A protein surface that crowds carboxylates together poses a chemical problem: a partner that covers them displaces their water and must offer something in return. The target here, a bacterial FHA domain-containing protein, presents such a surface, with acidic side chains spread over strands and loops among basic and nonpolar neighbours.

Target sequence: MSGQLPTDEPVTQGETTQTHEVAKFLRNYHVALVTLEGPGEGENVPVTRLPFIIGRGNQATMIIDNETISRNHAEIRLSADGRLEVLDKGSSNGSFVNGERVTAALIDDGDQIRFGAARFELALEERPQRVPISV

The starting design is a helical minibinder of 94 residues: SDEEEDEASLAEARAAARAALRADPSPENFDRVAEQAYLVLAQQMRERSRRRLGPEATAEERRRAREDRKRRLKEMMRRLLAFMREVFRELRAQ

Co-folded model of the target and the binder:
Amino acid sequence: MSGQLPTDEPVTQGETTQTHEVAKFLRNYHVALVTLEGPGEGENVPVTRLPFIIGRGNQATMIIDNETISRNHAEIRLSADGRLEVLDKGSSNGSFVNGERVTAALIDDGDQIRFGAARFELALEERPQRVPISV
Amino acid sequence: SDEEEDEASLAEARAAARAALRADPSPENFDRVAEQAYLVLAQQMRERSRRRLGPEATAEERRRAREDRKRRLKEMMRRLLAFMREVFRELRAQ
């Protein structure tokens, strides 16, 4: 967040207002994709960074080795309002939320998201508040 | 019913939490165990909700189910944390 010196130096790489908001979000929320159909069925894929890039290409955060997945298929990101959203990146077979094709859509806990033949459920949980333990 | 399944999930969570706290009765482990239990309970409830809704559920039905699931999960966690605090105090007194 804040803490940049008022100098002529460019903002140091790796820290911006969006970077601080993403870090805050991920400290407060557990985010994962539960694989419902496709490679890795039944497994949880942690979302430990945002934007979270989905695709078949080597630039993806989650690489899905399946011909129905475009190289740069989609991403999950934190919107300006602090909500998760999925953005289709011009994929050949589309991105779907709860069965409806989307270009961009807000997503929430329990939503089903499909990229080509791969289907996931979003797990989004606020982390439990730490509770002081009295002696 | 949802109530029966929730009680079974809570009973399992209590047993797992007691075992984990016995193995490491530190405050740091208490927090880790609580978070782990929360995620497990949330996942179990999401799976049950998904099966009950089926593929033809409307957006409204999905939203209502999510709200209900979150409310029930919050209550289950309150009960689990109360149990865990009691166990933690017992272990620290030994």
């Amino acid at each position: 967040m804040s803490g940049q010196l008022p100098t002529d130096e460019p903002v140091t790489q790796g820290e911006t207002t969006q970077t601080h908001e993403v870090a805050k979000f991920l400290r407060n929320y557990h985010v994962a994709l539960v694989t419902l159909e496709g490679p890795g069925e039944g497994e949880n894929v942690p979302v430990t960074r945002l934007p979270f890039i989905i695709g078949r290409g080597n630039q993806a955060t989650m690489i899905i080795d399946n011909e129905t997945i475009s190289r740069n298929h989609a991403e999950i990101r934190l919107s300006a309002d602090g909500r998760l959203e999925v953005l289709d990146k011009g994929s050949s077979n589309g991105s779907f939320v709860n069965g409806e094709r989307v270009t961009a859509a807000l997503i929430d806990d329990g939503d089903q998201i499909r990229f080509g033949a791969a289907r996931f459920e979003l797990a989004l949980e606020e982390r439990p508040q730490r509770v002081p333990i009295s002696v | 019913s949802d109530e029966e399944e929730d009680e079974a999930s809570l009973a399992e969570a209590r047993a797992a939490a007691r075992a984990a706290l016995r193995a490491d009765p530190s405050p740091e482990n208490f927090d880790r165990v609580a978070e782990q239990a929360y995620l497990v309970l949330a996942q179990q409830m999401r799976e049950r909700s998904r099966r009950r809704l089926g593929p033809e559920a409307t957006a409204e039905e999905r939203r209502r189910a999510r709200e209900d699931r979150k409310r029930r999960l919050k209550e289950m966690m309150r009960r689990l944390l109360a149990f865990m605090r009691e166990v933690f105090r017992e272990l620290r007194a030994q």

All structures and binding outcomes described here come from computational prediction, not from measurement. The binder meets the target through its second and third helices. Each mutant carries substitutions in the binder and is compared with the template, the best design so far, from which it is made.

## Mutant 1: F30→M, D31→E, R66→N

In helix 2, F30 rests on target I133 and D31 on target R130. In helix 3, R66 forms salt bridges with target D108 and D111. The predicted affinity conferred by the three substitutions trails that of the template.

Neither M30 nor E31 holds a steady contact, while N66 hydrogen-bonds to target D109. Trading ion pairs for neutral hydrogen bonds may be costly, but that change is not tested alone.

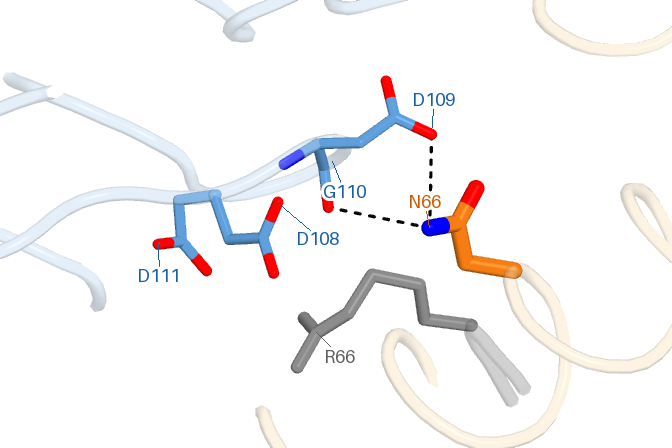
R66→N beside target D108, D109 and D111, with the old side chain gray, the new one orange and target residues blue. Dashes in these pictures mark polar contacts in a single prediction; the text goes by what most predictions agree on, which may be fewer bonds.

## Mutant 2: R46→W

R46, in helix 2, pairs with target D109 and E125 and lies against G110, E121 and A123. Under this substitution, interaction with the target is predicted to be strongly disfavoured.

No reliable bound arrangement emerges. A rigid, neutral indole probably cannot replace a flexible cation between carboxylates.

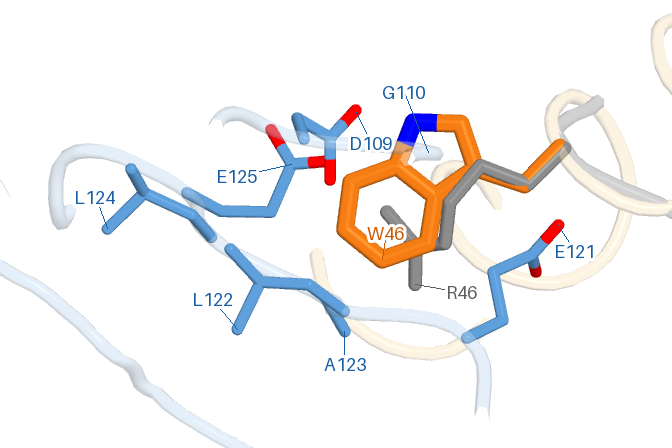
R46→W laid onto the template's pose, among target D109, E121, A123 and E125.

## Mutant 3: E35→W

E35, in helix 2, forms a salt bridge with target R127 and touches P128. Modelled binding after E35→W is better than that of the template.

W35 lies against target H30, R127 and P128, suggesting that its broad ring more than repays the lost ion pair. This mutant becomes the template.

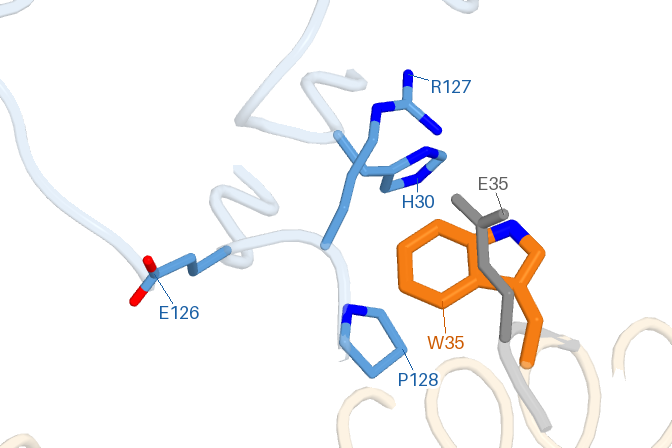
E35→W beside target H30, R127 and P128.

## Mutant 4: L39→Q

L39, in helix 2, sits against target H30. The computed affinity conferred by L39→Q falls far below that of the template.

Q39 only grazes the histidine, and binder R69 and K70 each lose an interaction with target D109. Nonpolar packing here may help seat both helices.

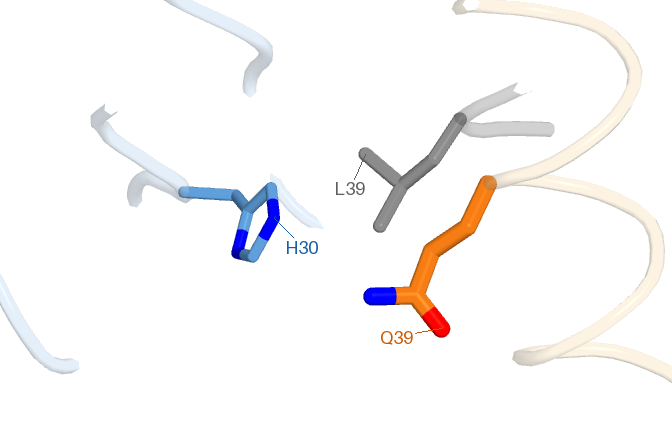
L39→Q beside target H30.

## Mutant 5: W35→E, Y38→L, A59→P

W35 covers target H30, R127 and P128, and its helix 2 neighbour Y38 hydrogen-bonds to target E125. A59, in helix 3, has no lasting target contact. With these substitutions, interaction is predicted to be favoured.

E35 regains its salt bridge with target R127, L38 rests on target P128, and P59 stays out of contact. Leucine may suit the target's nonpolar proline ring, while P59 could influence the binder's own shape, but their contributions cannot be separated. This mutant becomes the template, carrying Y38→L and A59→P forward with the original glutamate restored.

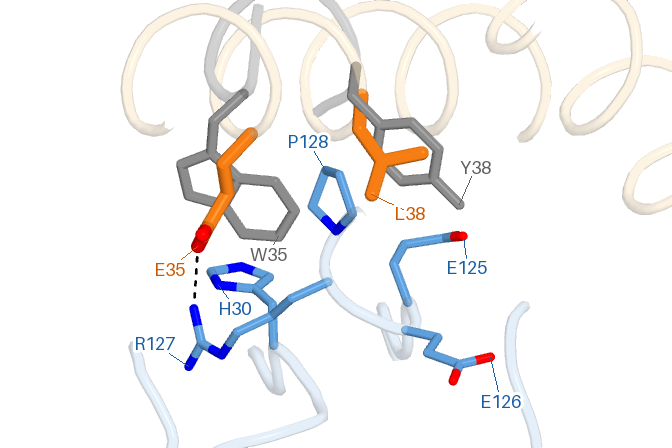
W35→E and Y38→L near target H30, E125, R127 and P128.

## Mutant 6: L39→D, R62→K, R66→E

L39 touches target H30 and E125. In helix 3, R62 touches target N98, and R66 pairs with target D108 and D111. Predicted binding after these substitutions is far worse than that of the template.

The binder shifts, with D39 hydrogen-bonding to target H30 and N44, K62 disengaged, and E66 close to the like charge of target D109. Adding carboxylates against an acidic surface is a likely liability, though no single substitution can be blamed.

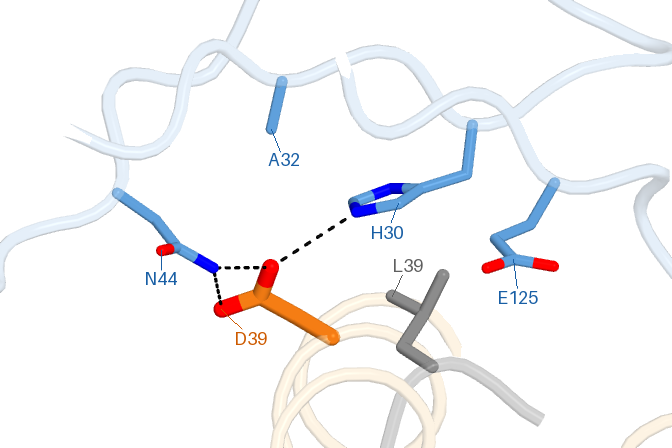
L39→D among target H30, N44 and E125.

## Mutant 7: R85→N

R85, late in helix 3, just brushes target V131. The expected affinity conferred by R85→N roughly equals that of the template, which is retained.

N85 makes a similarly faint contact with target I133, as befits a peripheral position.

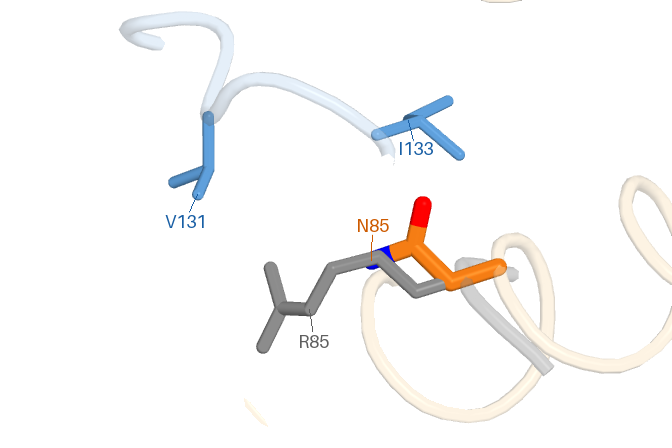
R85→N near target V131 and I133.

## Mutant 8: F30→A, Q43→Y, R50→H

Along helix 2, F30 now has no steady partner, Q43 grazes target V34 and E121, and R50 lies on target L36 while pairing with E121. In this mutant, interaction is predicted to be strongly disfavoured.

A30 meets target V131, and Y43 hydrogen-bonds to target H30 while pressing on N44 and A123. H50 offers target E121 only a hydrogen bond. The new contacts may fail to repay the lost salt bridge and the looser packing of binder R46, although the substitutions are not tested separately.

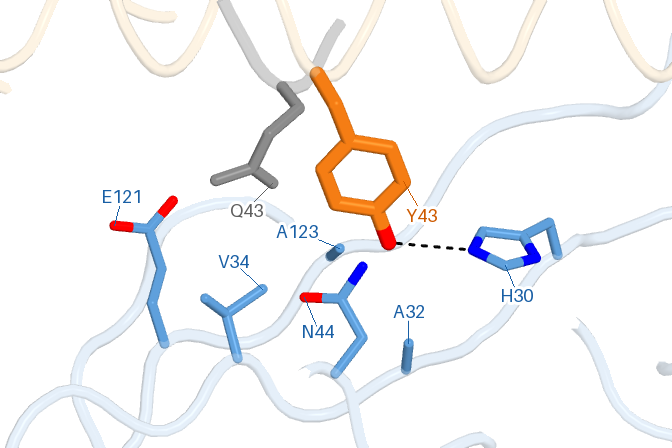
Q43→Y among target H30, V34, N44, E121 and A123.

## Mutant 9: R62→Y

R62 leans on N98 in a target loop. Computed binding after R62→Y is worse than that of the template.

Y62 preserves that contact, but binder K70 leaves target D109 and L124 for D108. The cost may lie in this rearrangement or in removing a positive charge near the acidic patch.

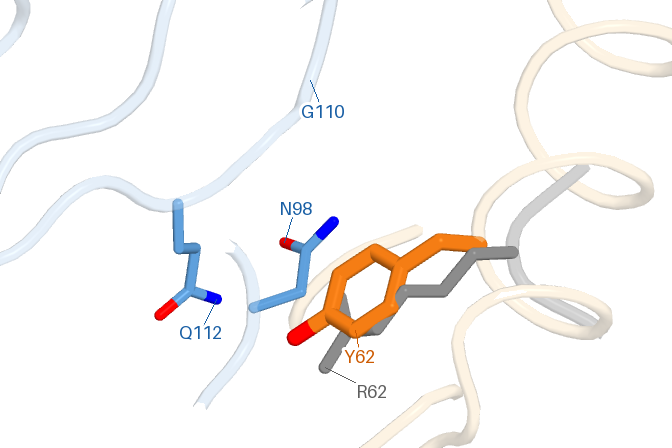
R62→Y near target N98, G110 and Q112.

## Mutant 10: R62→E

The same arginine, which touches target N98 but forms no salt bridge, now has its charge reversed. The predicted affinity conferred by R62→E trails that of the template.

E62 hydrogen-bonds to target N98 but approaches the carboxylate of D111. Together with the tyrosine result, this suggests that positive charge helps here even without direct pairing.

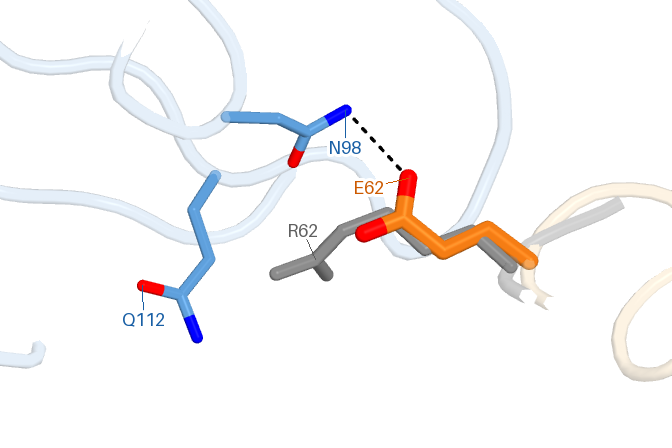
R62→E near target N98 and Q112.

## Mutant 11: L38→M

L38 rests on target P128. Under L38→M, modelled interaction is essentially unaffected, and the template keeps leucine.

M38 touches both P128 and E125 of the target. Either medium-sized nonpolar side chain appears adequate.

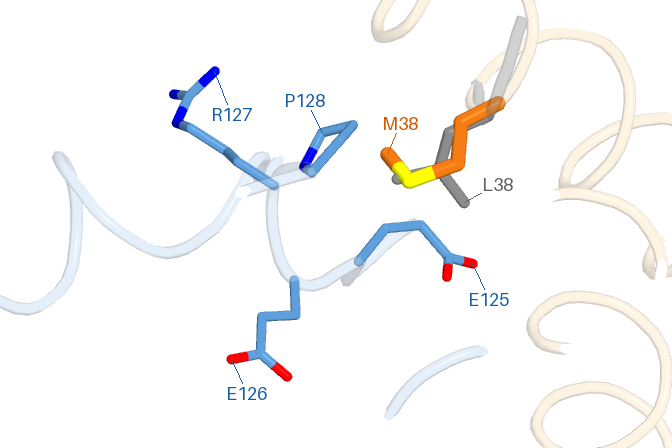
L38→M beside target E125 and P128.

## Mutant 12: D31→E

D31 lies against target R130. Predicted binding after D31→E is on par with that of the template, so aspartate stays.

The longer E31 scarcely meets the arginine, implying that this contact matters little. It also hints that the loss in mutant 1 arises from the other substitutions, though the templates differ.

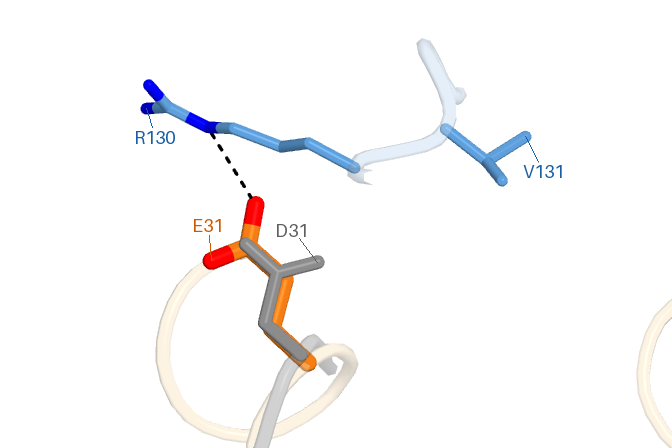
D31→E near target R130 and V131.

## Mutant 13: E35→L

E35 pairs with target R127 and touches P128. The computed affinity conferred by E35→L about matches that of the template, which is unchanged.

L35 keeps only the proline contact. As with tryptophan earlier, the salt bridge seems dispensable when nonpolar packing takes its place.

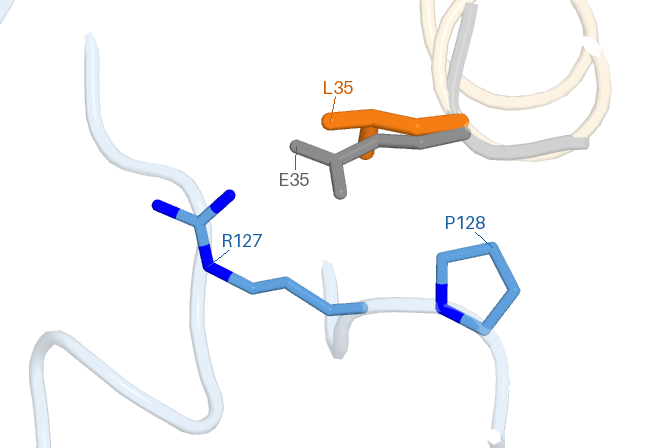
E35→L beside target R127 and P128.

## Mutant 14: R69→L

R69, in helix 3, holds target D109 through both a salt bridge and a hydrogen bond to its backbone. Under R69→L, interaction is expected to be strongly disfavoured.

The binder can no longer be placed with confidence. Leucine supplies neither charge nor a side-chain hydrogen-bond donor, which probably deprives the binder of an anchor on this loop.

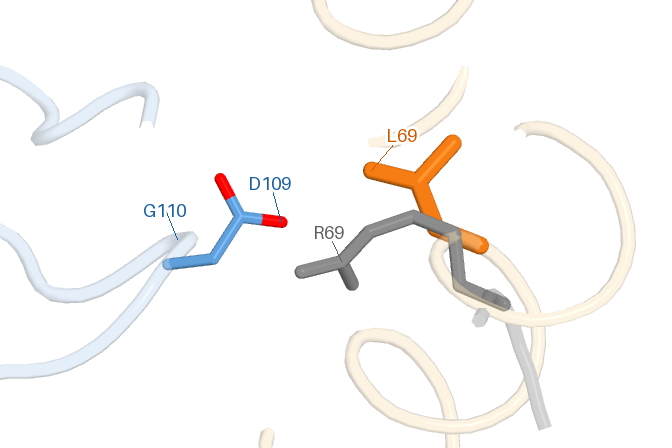
R69→L at target D109 and G110.

## Mutant 15: L39→M, A42→I, R69→Y

L39 contacts target H30 and E125, A42 in helix 2 abuts that same glutamate, and R69 grips target D109. Modelled binding after these substitutions is far worse than that of the template.

The binder moves. M39 and I42 touch target H30, while I42 and Y69 meet target E125, the tyrosine through a hydrogen bond. Given mutant 14, losing R69 may suffice to explain the result, though added bulk in helix 2 could contribute.

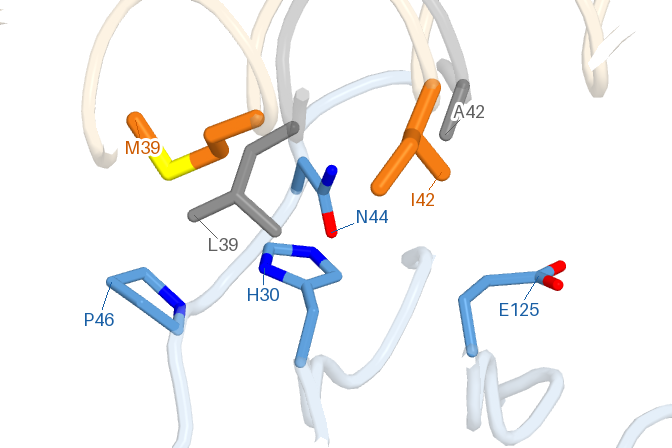
L39→M and A42→I near target H30, N44 and E125, with the old binder laid onto the new pose.

## Mutant 16: L38→A

L38 contacts the ring of target P128. The predicted affinity conferred by L38→A falls short of that of the template.

A38 still touches the proline, but binder R46 packs less closely on target D109 and binder K70 loses its salt bridge there. Since methionine is tolerated, some nonpolar bulk at this position may steady the wider interface.

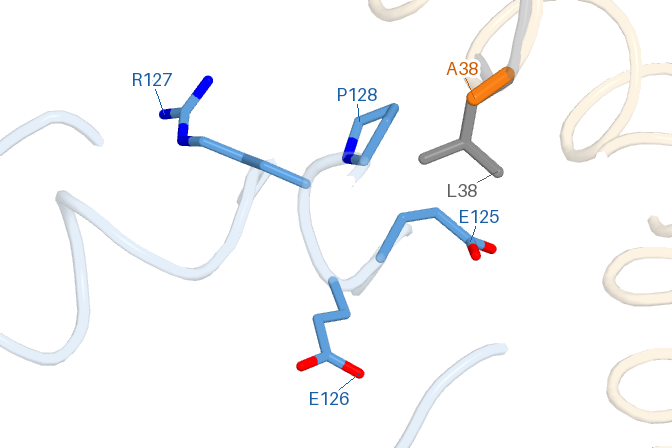
L38→A beside target E125 and P128.

## What the site asks of a binder

The best design is mutant 5, which differs from the start by Y38→L and A59→P. It is predicted to bind far better than the starting design, and its interface is modelled with confidence.

Final sequence: SDEEEDEASLAEARAAARAALRADPSPENFDRVAEQALLVLAQQMRERSRRRLGPEATPEERRRAREDRKRRLKEMMRRLLAFMREVFRELRAQ

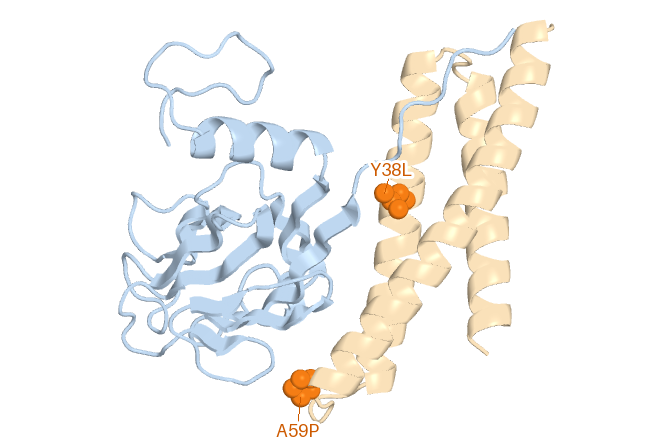
The final complex, with the target pale blue, the binder pale orange and side chains that differ from the start as orange spheres.

The predictions favour a binder that answers the target's carboxylates with long, positively charged side chains. The clearest cases are R46, which pairs with target D109, E121 and E125, and R69, which holds target D109 by both side chain and backbone. Binder R50, R66 and K70 extend this network, though none is tested alone, and arginine is preferred to tyrosine or glutamate at position 62.

Beside these charges, the predictions favour nonpolar packing: leucine at binder position 39 against target H30, and leucine or methionine at 38 against target P128. Binder P59 accompanies the gain without an established role, while positions 31, 35 and 85 tolerate the changes tried. The substitutions to avoid are those that remove the central arginines, bring carboxylates toward the acidic patch, make position 39 polar or shrink position 38 to alanine.